# Designing a minibinder against a bacterial ABM domain-containing protein

Target, a bacterial ABM domain-containing protein: MAVTLRYVFSIPTAKEGEFTKWLHEEKASLNEQPGLIGGKVYKSIQADSKFNFINVAIWESEEQYRQAYEKHVPRAKARLVELGAEITRGSYQVALEY

Starting minibinder: GVDIHKVVFTEKEKEQLRQAVIAAYRGMEAKGIDLDSPKAMYDAVAAEVAKSNPKLADLLKDAAKIHSPLEILEHIWSSLGLHN

Co-folded model of the target and the binder:
């Protein structure tokens, strides 16, 4: 069953450029992962938003997502710590399509 | 062994862990060590923690008797604000 992964990021303003560069580097690796249907990263248009980036990605299954996560998580988490990031993740399925 | 899921780090310990994670990452990158290995990352982080807080490093070693490297790292990352 397809799942929607949502990551909500708080990235320090001074580190947004580095974070965006990292996202572009990660995009290449993510596009190689089995089961990734597609994703978007949204940047807040509000100047003082605590949670200034949101990633939404759709996977064919939660298991494929978990396998991709486990392959690369130490490197990704270490980089996110270095950037001073805070994150919260959730998994969703469609409740309403319009 | 210590159950890592019951450990709550103080704010001082969190800052030490943050610095240890950063130093471990930079050191591993410089040496060409596999950045995607949970074992290697845990070992590097524990070694860095030992420099600033030997008692915390001992606690992590005790947790490793019953938890995998990834389990311990996940708890550290969650404590630093990177929730799964």
């Amino acid at each position: 069953m397809a799942v929607t992964l949502r990551y909500v990021f708080s990235i320090p303003t001074a580190k947004e450029g580095e974070f965006t560069k990292w996202l572009h580097e990660e995009k290449a690796s993510l596009n190689e992962q089995p089961g990734l249907i597609g994703g978007k990263v949204y940047k807040s248009i509000q100047a003082d938003s605590k949670f200034n980036f949101i990633n939404v990605a759709i996977w064919e299954s939660e298991e494929q997502y978990r396998q991709a996560y486990e392959k690369h998580v130490p490197r990704a988490k270490a980089r996110l710590v270095e950037l001073g990031a805070e994150i919260t993740r959730g998994s969703y399925q469609v409740a309403l399509e319009y | 062994g210590v159950d890592i899921h019951k450990v709550v780090f103080t704010e001082k310990e969190k800052e030490q862990l943050r610095q240890a994670v950063i130093a471990a990452y930079r050191g591993m990158e410089a040496k060409g060590i596999d950045l995607d290995s949970p074992k290697a990352m845990y070992d590097a982080v524990a070694a860095e923690v030992a420099k600033s807080n030997p008692k915390l490093a001992d606690l992590l070693k005790d947790a490793a008797k019953i938890h995998s490297p990834l389990e311990i790292l996940e708890h550290i990352w969650s404590s630093l604000g990177l929730h799964n």

Nothing here was tested at the bench: every structure and every effect on binding is a model's prediction.

## Binder helices 1, 2 and 4

Trial 1 makes S52->A in the binder, which leaves predicted binding about as it is. Position 52 lies in helix 2, and neither serine nor alanine makes steady contact with the target, so the lost hydroxyl has no evident job at the interface. The template, meaning the best design so far and the basis for each new trial, remains the starting sequence.

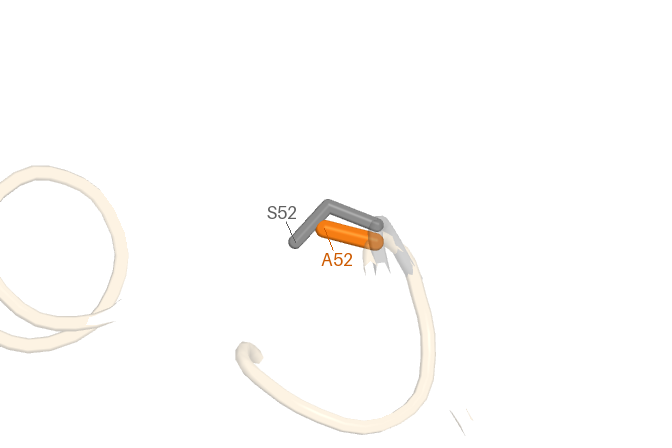
S52->A, with no target residue near enough to draw; close-ups show the old side chain in gray, the new one in orange and target residues in blue. Each close-up shows one of several predicted models, with close polar atoms joined by dashes; the discussion ignores those that don't recur across predictions.

If you make W77->Y, as in trial 2, predicted binding goes down. The tryptophan, in binder helix 4, rests against target V73, P74 and K77. Tyrosine keeps the contact with K77, reaches A78 and V81, and hydrogen bonds to the P74 backbone, but stops packing on V73 and P74. The broad indole ring probably covers this surface in a way that a smaller ring cannot, even with an added hydrogen bond. W77 stays.

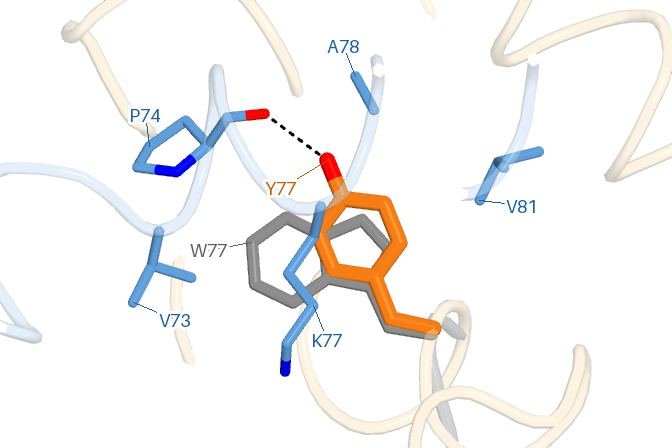
W77->Y beside target V73, P74, K77, A78 and V81.

Swapped into the template together in trial 3, V21->I and P38->A boost predicted binding. In helix 1, isoleucine meets the same target residues as valine, A78 and V81, and its extra carbon may fill that nonpolar patch more snugly. In helix 2, alanine gives up most of the proline's contact with target P74. Elsewhere, binder R18 settles against target V81, while binder Y25 and L80 lose their packing on target E82 and V81, respectively. The credit cannot be divided between the changes, and both enter the template.

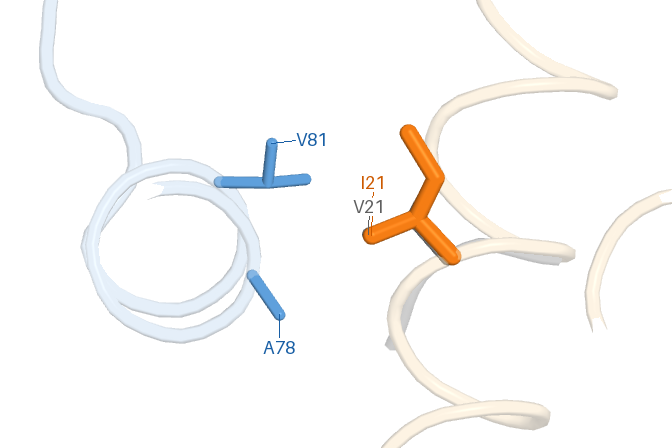
V21->I beside target A78 and V81.

## Helix 4 and the binder's tail

Trial 4 pairs W77->F with L82->V, a combination expected to impair binding. Like tyrosine, phenylalanine at binder position 77 leaves target V73 and P74 for A78 and V81. Binder L82, in the tail after helix 4, lies where the target's helix leads into a strand, touching K77, L80, V81, A85, E86 and I87. The shorter valine loses A85 and E86, along with the backbone hydrogen bond to target K77. Either loss of bulk could be responsible, and neither change is kept.

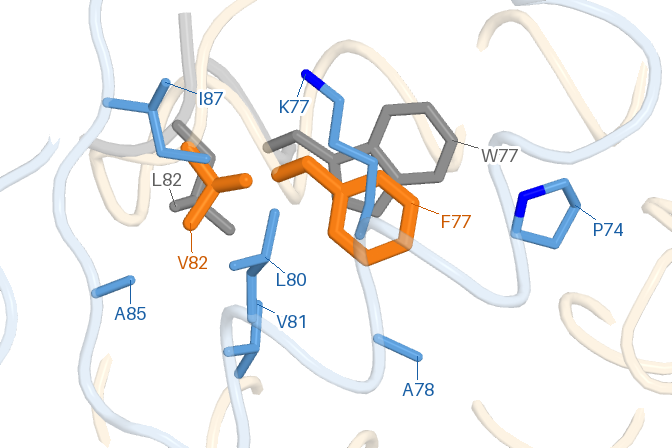
W77->F and L82->V beside target P74, K77, A78, L80, V81, A85 and I87.

With E74->F in trial 5, the binder's predicted affinity stays about where it was. The helix 4 glutamate hydrogen bonds to target Y69, whereas phenylalanine packs against it. Binder D36 also gains a hydrogen bond to target H72. A tyrosine offers both a hydroxyl and an aromatic face, so one kind of contact may simply replace the other. The template keeps E74.

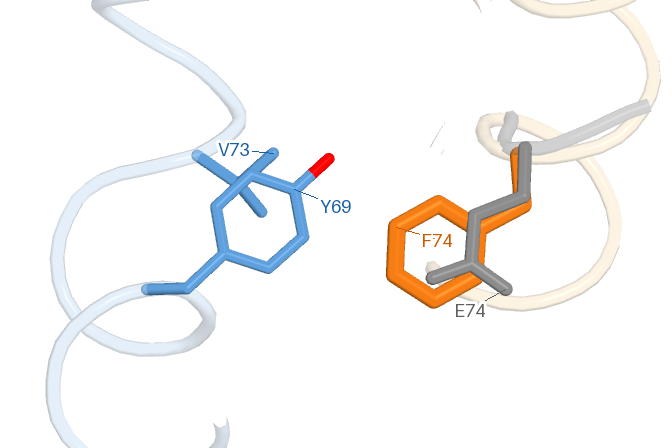
E74->F beside target Y69 and V73.

In trial 6, L82->Y is a large loss for predicted binding. Tyrosine retains most of the leucine's neighbors and adds a hydrogen bond to the backbone of target A85. However, it loses target E86, and the adjacent binder G81 loses its backbone hydrogen bond with target I87. The long, rigid ring probably fits poorly enough to disturb the tail's pairing with the target strand. L82 stays.

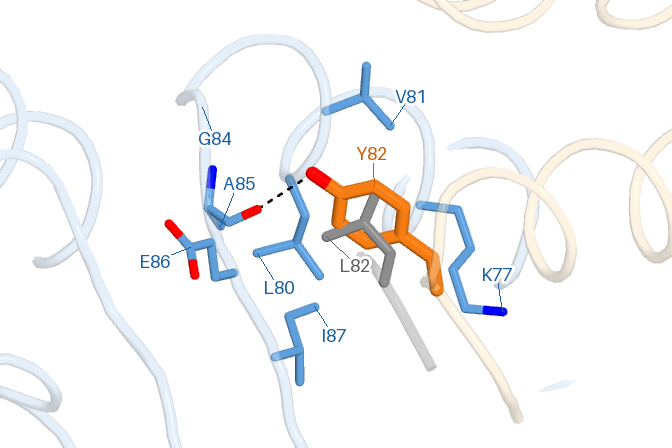
L82->Y beside target K77, L80, V81, A85, E86 and I87.

## Contacts along the target helix and strand

Trial 7 puts R18->D and W77->Y in the binder, and modelled binding weakens sharply. The long arginine in helix 1 lies against target V81, which the short aspartate scarcely reaches. Tyrosine holds on to target V73 this time, but again trades packing on P74 for a hydrogen bond to its backbone. W77->Y alone cost less on the earlier template, which suggests that R18->D adds to the damage. Both are dropped.

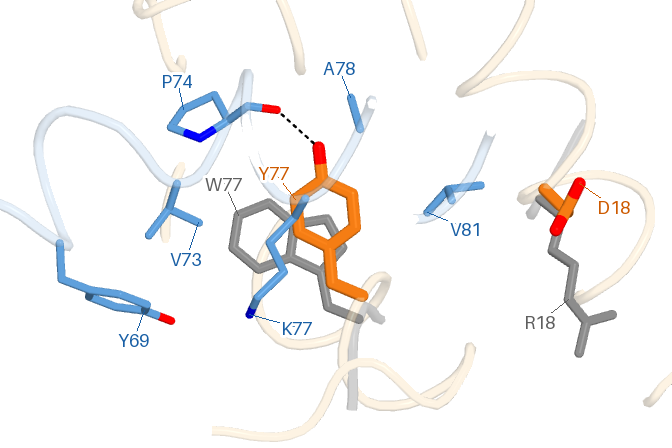
R18->D and W77->Y beside target V73, P74, K77, A78 and V81.

If you combine W77->Y with H83->N, as in trial 8, predicted binding goes down. Asparagine preserves the backbone hydrogen bond between binder position 83 and target I87, a bond that needs no particular side chain. Tyrosine once more fails to pack on target P74. The result resembles W77->Y alone, making that the likelier cause, and the template is unchanged.

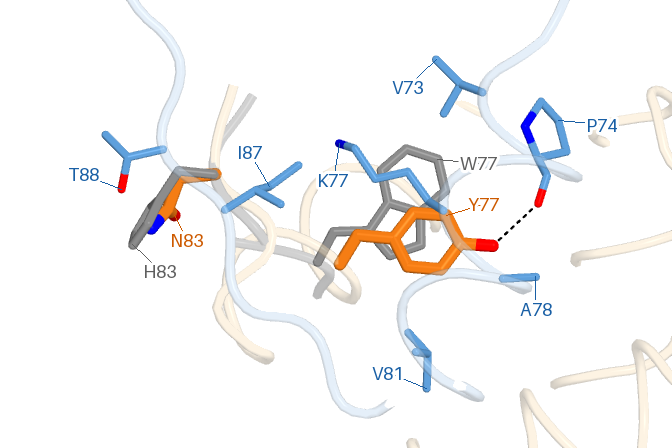
W77->Y and H83->N beside target V73, P74, K77, A78, V81, I87 and T88.

Swapped into the template in trial 9, D36->Q and L82->F severely impair predicted binding. D36, in the binder loop after helix 1, forms a salt bridge with target R75 and touches K71 and H72. The neutral glutamine keeps only K71. In the tail, phenylalanine loses target E86 and the backbone hydrogen bond to K77. The second loss echoes the trouble with tyrosine there, although this trial cannot separate the changes. Neither is kept.

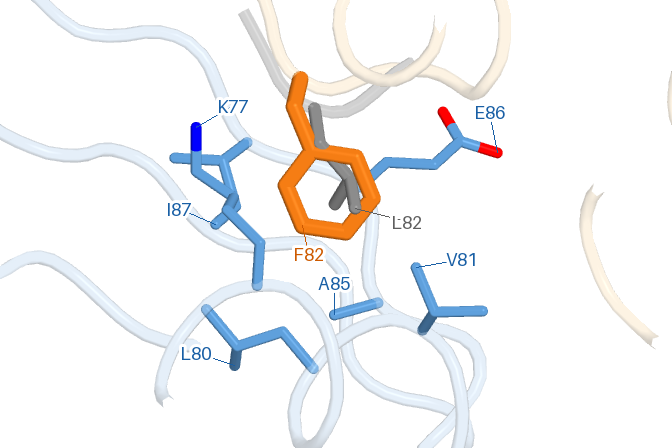
L82->F beside target K77, L80, V81, A85, E86 and I87.

## Helix 1 opposite target A78, V81 and E82

Trial 10 tries I21->R with R26->E, a pair predicted to impair binding greatly. The variant has no reliable bound arrangement, so its contacts cannot be read. In the template, I21 sits on the nonpolar target residues A78 and V81, and R26 forms a salt bridge with target E82. Putting charge on the former patch and reversing the charge opposite E82 are both plausible causes. The pair is discarded.

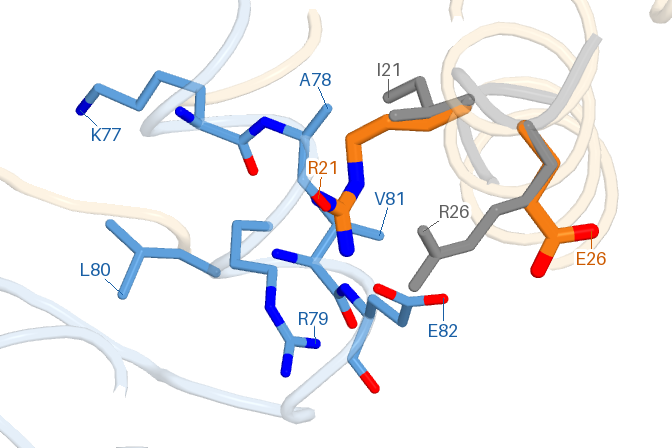
I21->R and R26->E, laid onto the template's pose, beside target K77, A78, R79, L80, V81 and E82.

With I21->V and R26->E in trial 11, predicted affinity falls steeply. Valine, the starting residue, still packs on target A78 and V81. Glutamate, however, replaces the salt bridge to target E82 with a close approach between negative charges. Repulsion is the likelier explanation, though the return to valine may contribute. The template keeps I21 and R26.

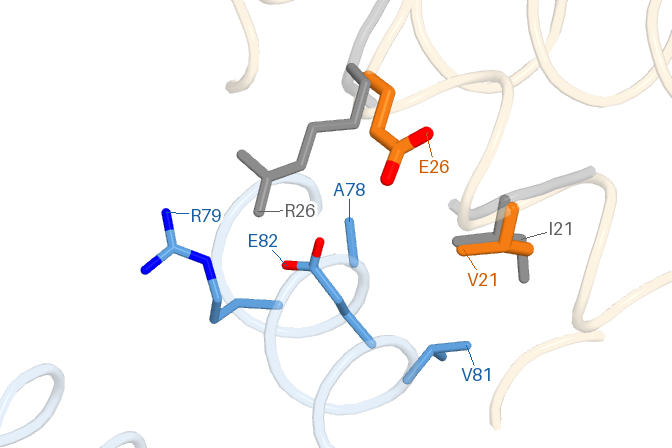
I21->V and R26->E beside target A78, R79, V81 and E82.

## The tail and the helices around it

In trial 12, R18->M with L82->Q is a large loss for computed binding. Methionine makes only glancing contact with target V81. Glutamine keeps the backbone hydrogen bond to target K77 and adds one to the A85 backbone, but no longer packs on L80, A85 or E86. A polar amide seems a poor substitute for leucine among these largely nonpolar neighbors, though either change could matter. Neither carries forward.

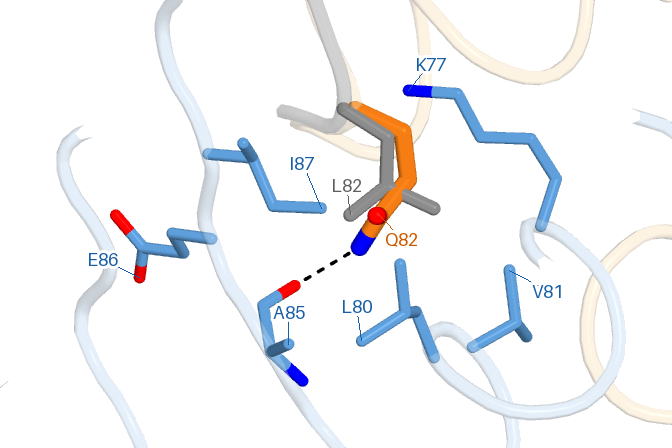
L82->Q beside target K77, L80, V81, A85, E86 and I87.

Trial 13 places E74->L and L82->Q in the binder, which greatly weakens predicted binding. Leucine at 74 loses the hydrogen bond to target Y69 and, unlike phenylalanine, offers no steady packing in return. Glutamine again loses packing on target A85 and E86. Its presence in two poor variants casts suspicion on it, although it is never tested alone. The template is unchanged.

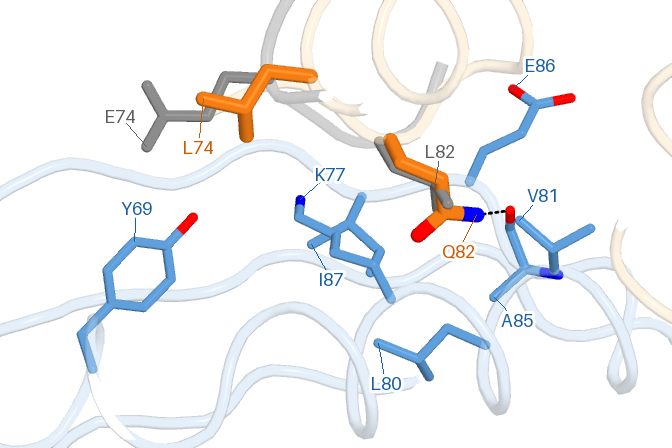
E74->L and L82->Q beside target Y69, K77, L80, V81, A85, E86 and I87.

## Helix 1 and the loop over target R75

If you make D36->F, as in trial 14, predicted binding stays roughly put. The salt bridge to target R75 disappears, as do contacts with K71 and H72 and the hold of neighboring binder L35 on R75. Phenylalanine instead packs on target P74 and R75, which may compensate. The salt bridge is thus apparently replaceable, which makes L82->F the stronger suspect in trial 9. D36 stays.

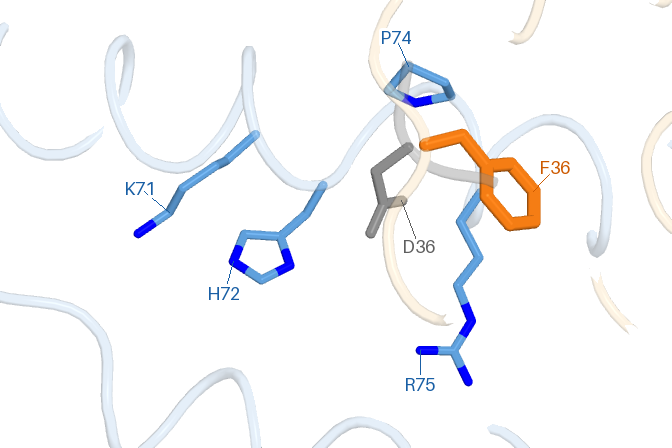
D36->F beside target K71, H72, P74 and R75.

Swapped into the template in trial 15, R18->L sharply impairs modelled binding. Leucine hardly reaches target V81, and binder D36 loses contact with target K71. Aspartate and methionine also fell short of V81, so arginine's reach may matter more than having a hydrophobic residue here. These modest contact differences do not fully explain so large a drop. R18 stays.

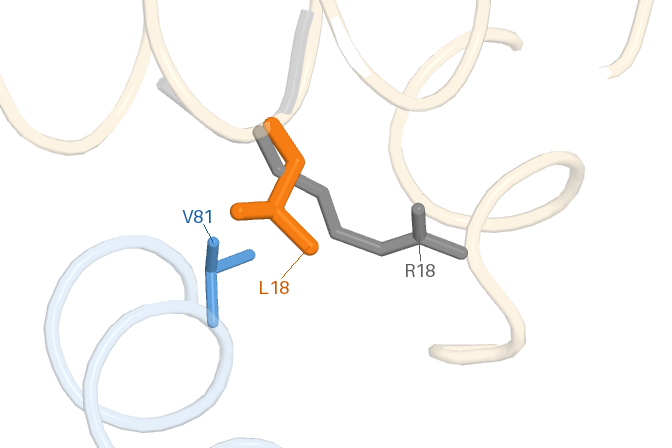
R18->L beside target V81.

Trial 16 looks at L35->A, which improves predicted binding. In this loop position, alanine keeps both the backbone hydrogen bond and the packing with target R75. Meanwhile, binder Y25 gains packing on target R75 and E82, binder H83 meets target T88, and binder R26 is no longer close to the like-charged target R79. Trimming the leucine may let helix 1 settle more comfortably against the target. A35 joins the template.

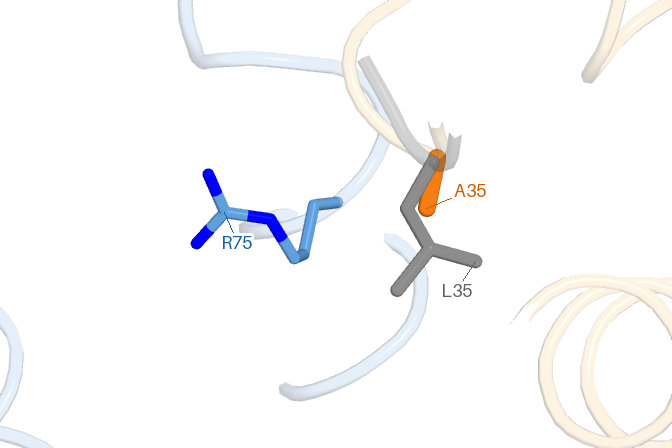
L35->A beside target R75.

## The binder's periphery and the target strand

With E11->K and K12->E in trial 17, predicted affinity stays about where it was. Neither helix 1 position makes steady contact with the target before or after, and the exchange preserves net charge, so there is little for the interface to respond to. The swap is not kept.

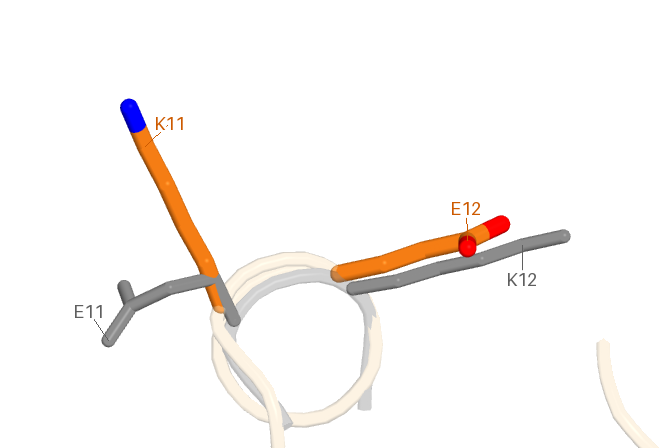
E11->K and K12->E, with no target residue near enough to draw.

In trial 18, A63->G with H83->D is a gain for predicted binding. Position 63, in helix 3, has no steady target contact with either residue. In the tail, aspartate retains the histidine's backbone pairing with target I87 and its packing on T88. It also packs on target R89 and hydrogen bonds to that residue's backbone, while its own backbone bonds to target K77. A negative side chain should suit these basic surroundings. The contacts point to H83->D, though neither change is tested alone, and both are kept.

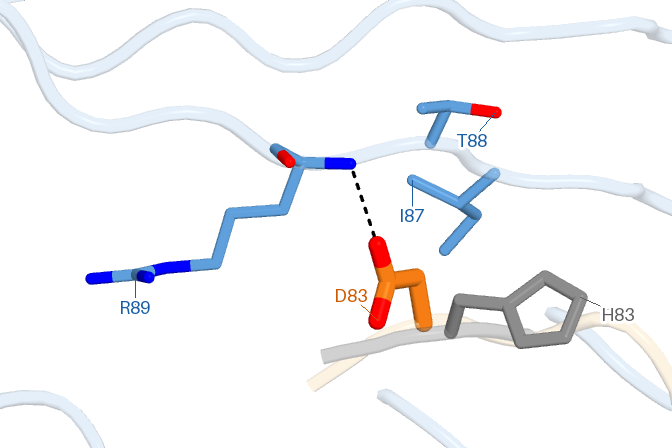
H83->D beside target I87, T88 and R89.

## What this target wants from a binder

The best design carries V21->I, L35->A, P38->A, A63->G and H83->D. It is predicted to bind far better than the starting design, and its interface is modelled with confidence.

Final sequence: GVDIHKVVFTEKEKEQLRQAIIAAYRGMEAKGIDADSAKAMYDAVAAEVAKSNPKLADLLKDGAKIHSPLEILEHIWSSLGLDN

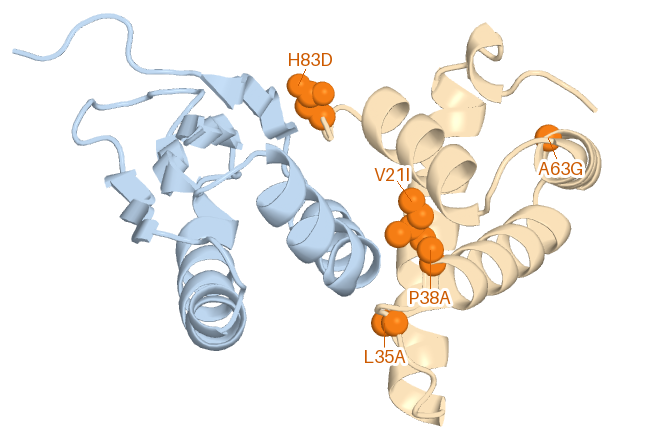
The whole final complex, with the target in pale blue, the binder in pale orange and side chains that differ from the start as orange spheres.

The predictions favor well-fitted nonpolar packing along the target helix. Binder W77 covers target V73, P74 and K77, and every variant with a smaller ring there fares worse. Target A78 and V81 suit an aliphatic residue at binder position 21, with I22 and Y25 packing alongside and the long R18 reaching V81.

At the target's helix-to-strand junction, the predictions favor leucine at binder position 82; every variant with a smaller, aromatic or polar replacement does worse. The flanking binder G81 and D83 pair with the backbone of target I87, and D83 extends the contact to R89.

Around these anchors, the modelled interface favors a positive residue at binder position 26, opposite target E82, and a small one at 35, beside target R75. Binder E29, D34 and D36 all form salt bridges with R75 in the final design, although only D36 is varied and it tolerates phenylalanine. Binder position 74 likewise accepts either glutamate or phenylalanine against target Y69.

The predictions argue against replacing R18, W77 or L82, placing a negative charge opposite target E82 and, less certainly, putting a charged side chain at binder position 21. They also caution against giving up close packing for an extra hydrogen bond.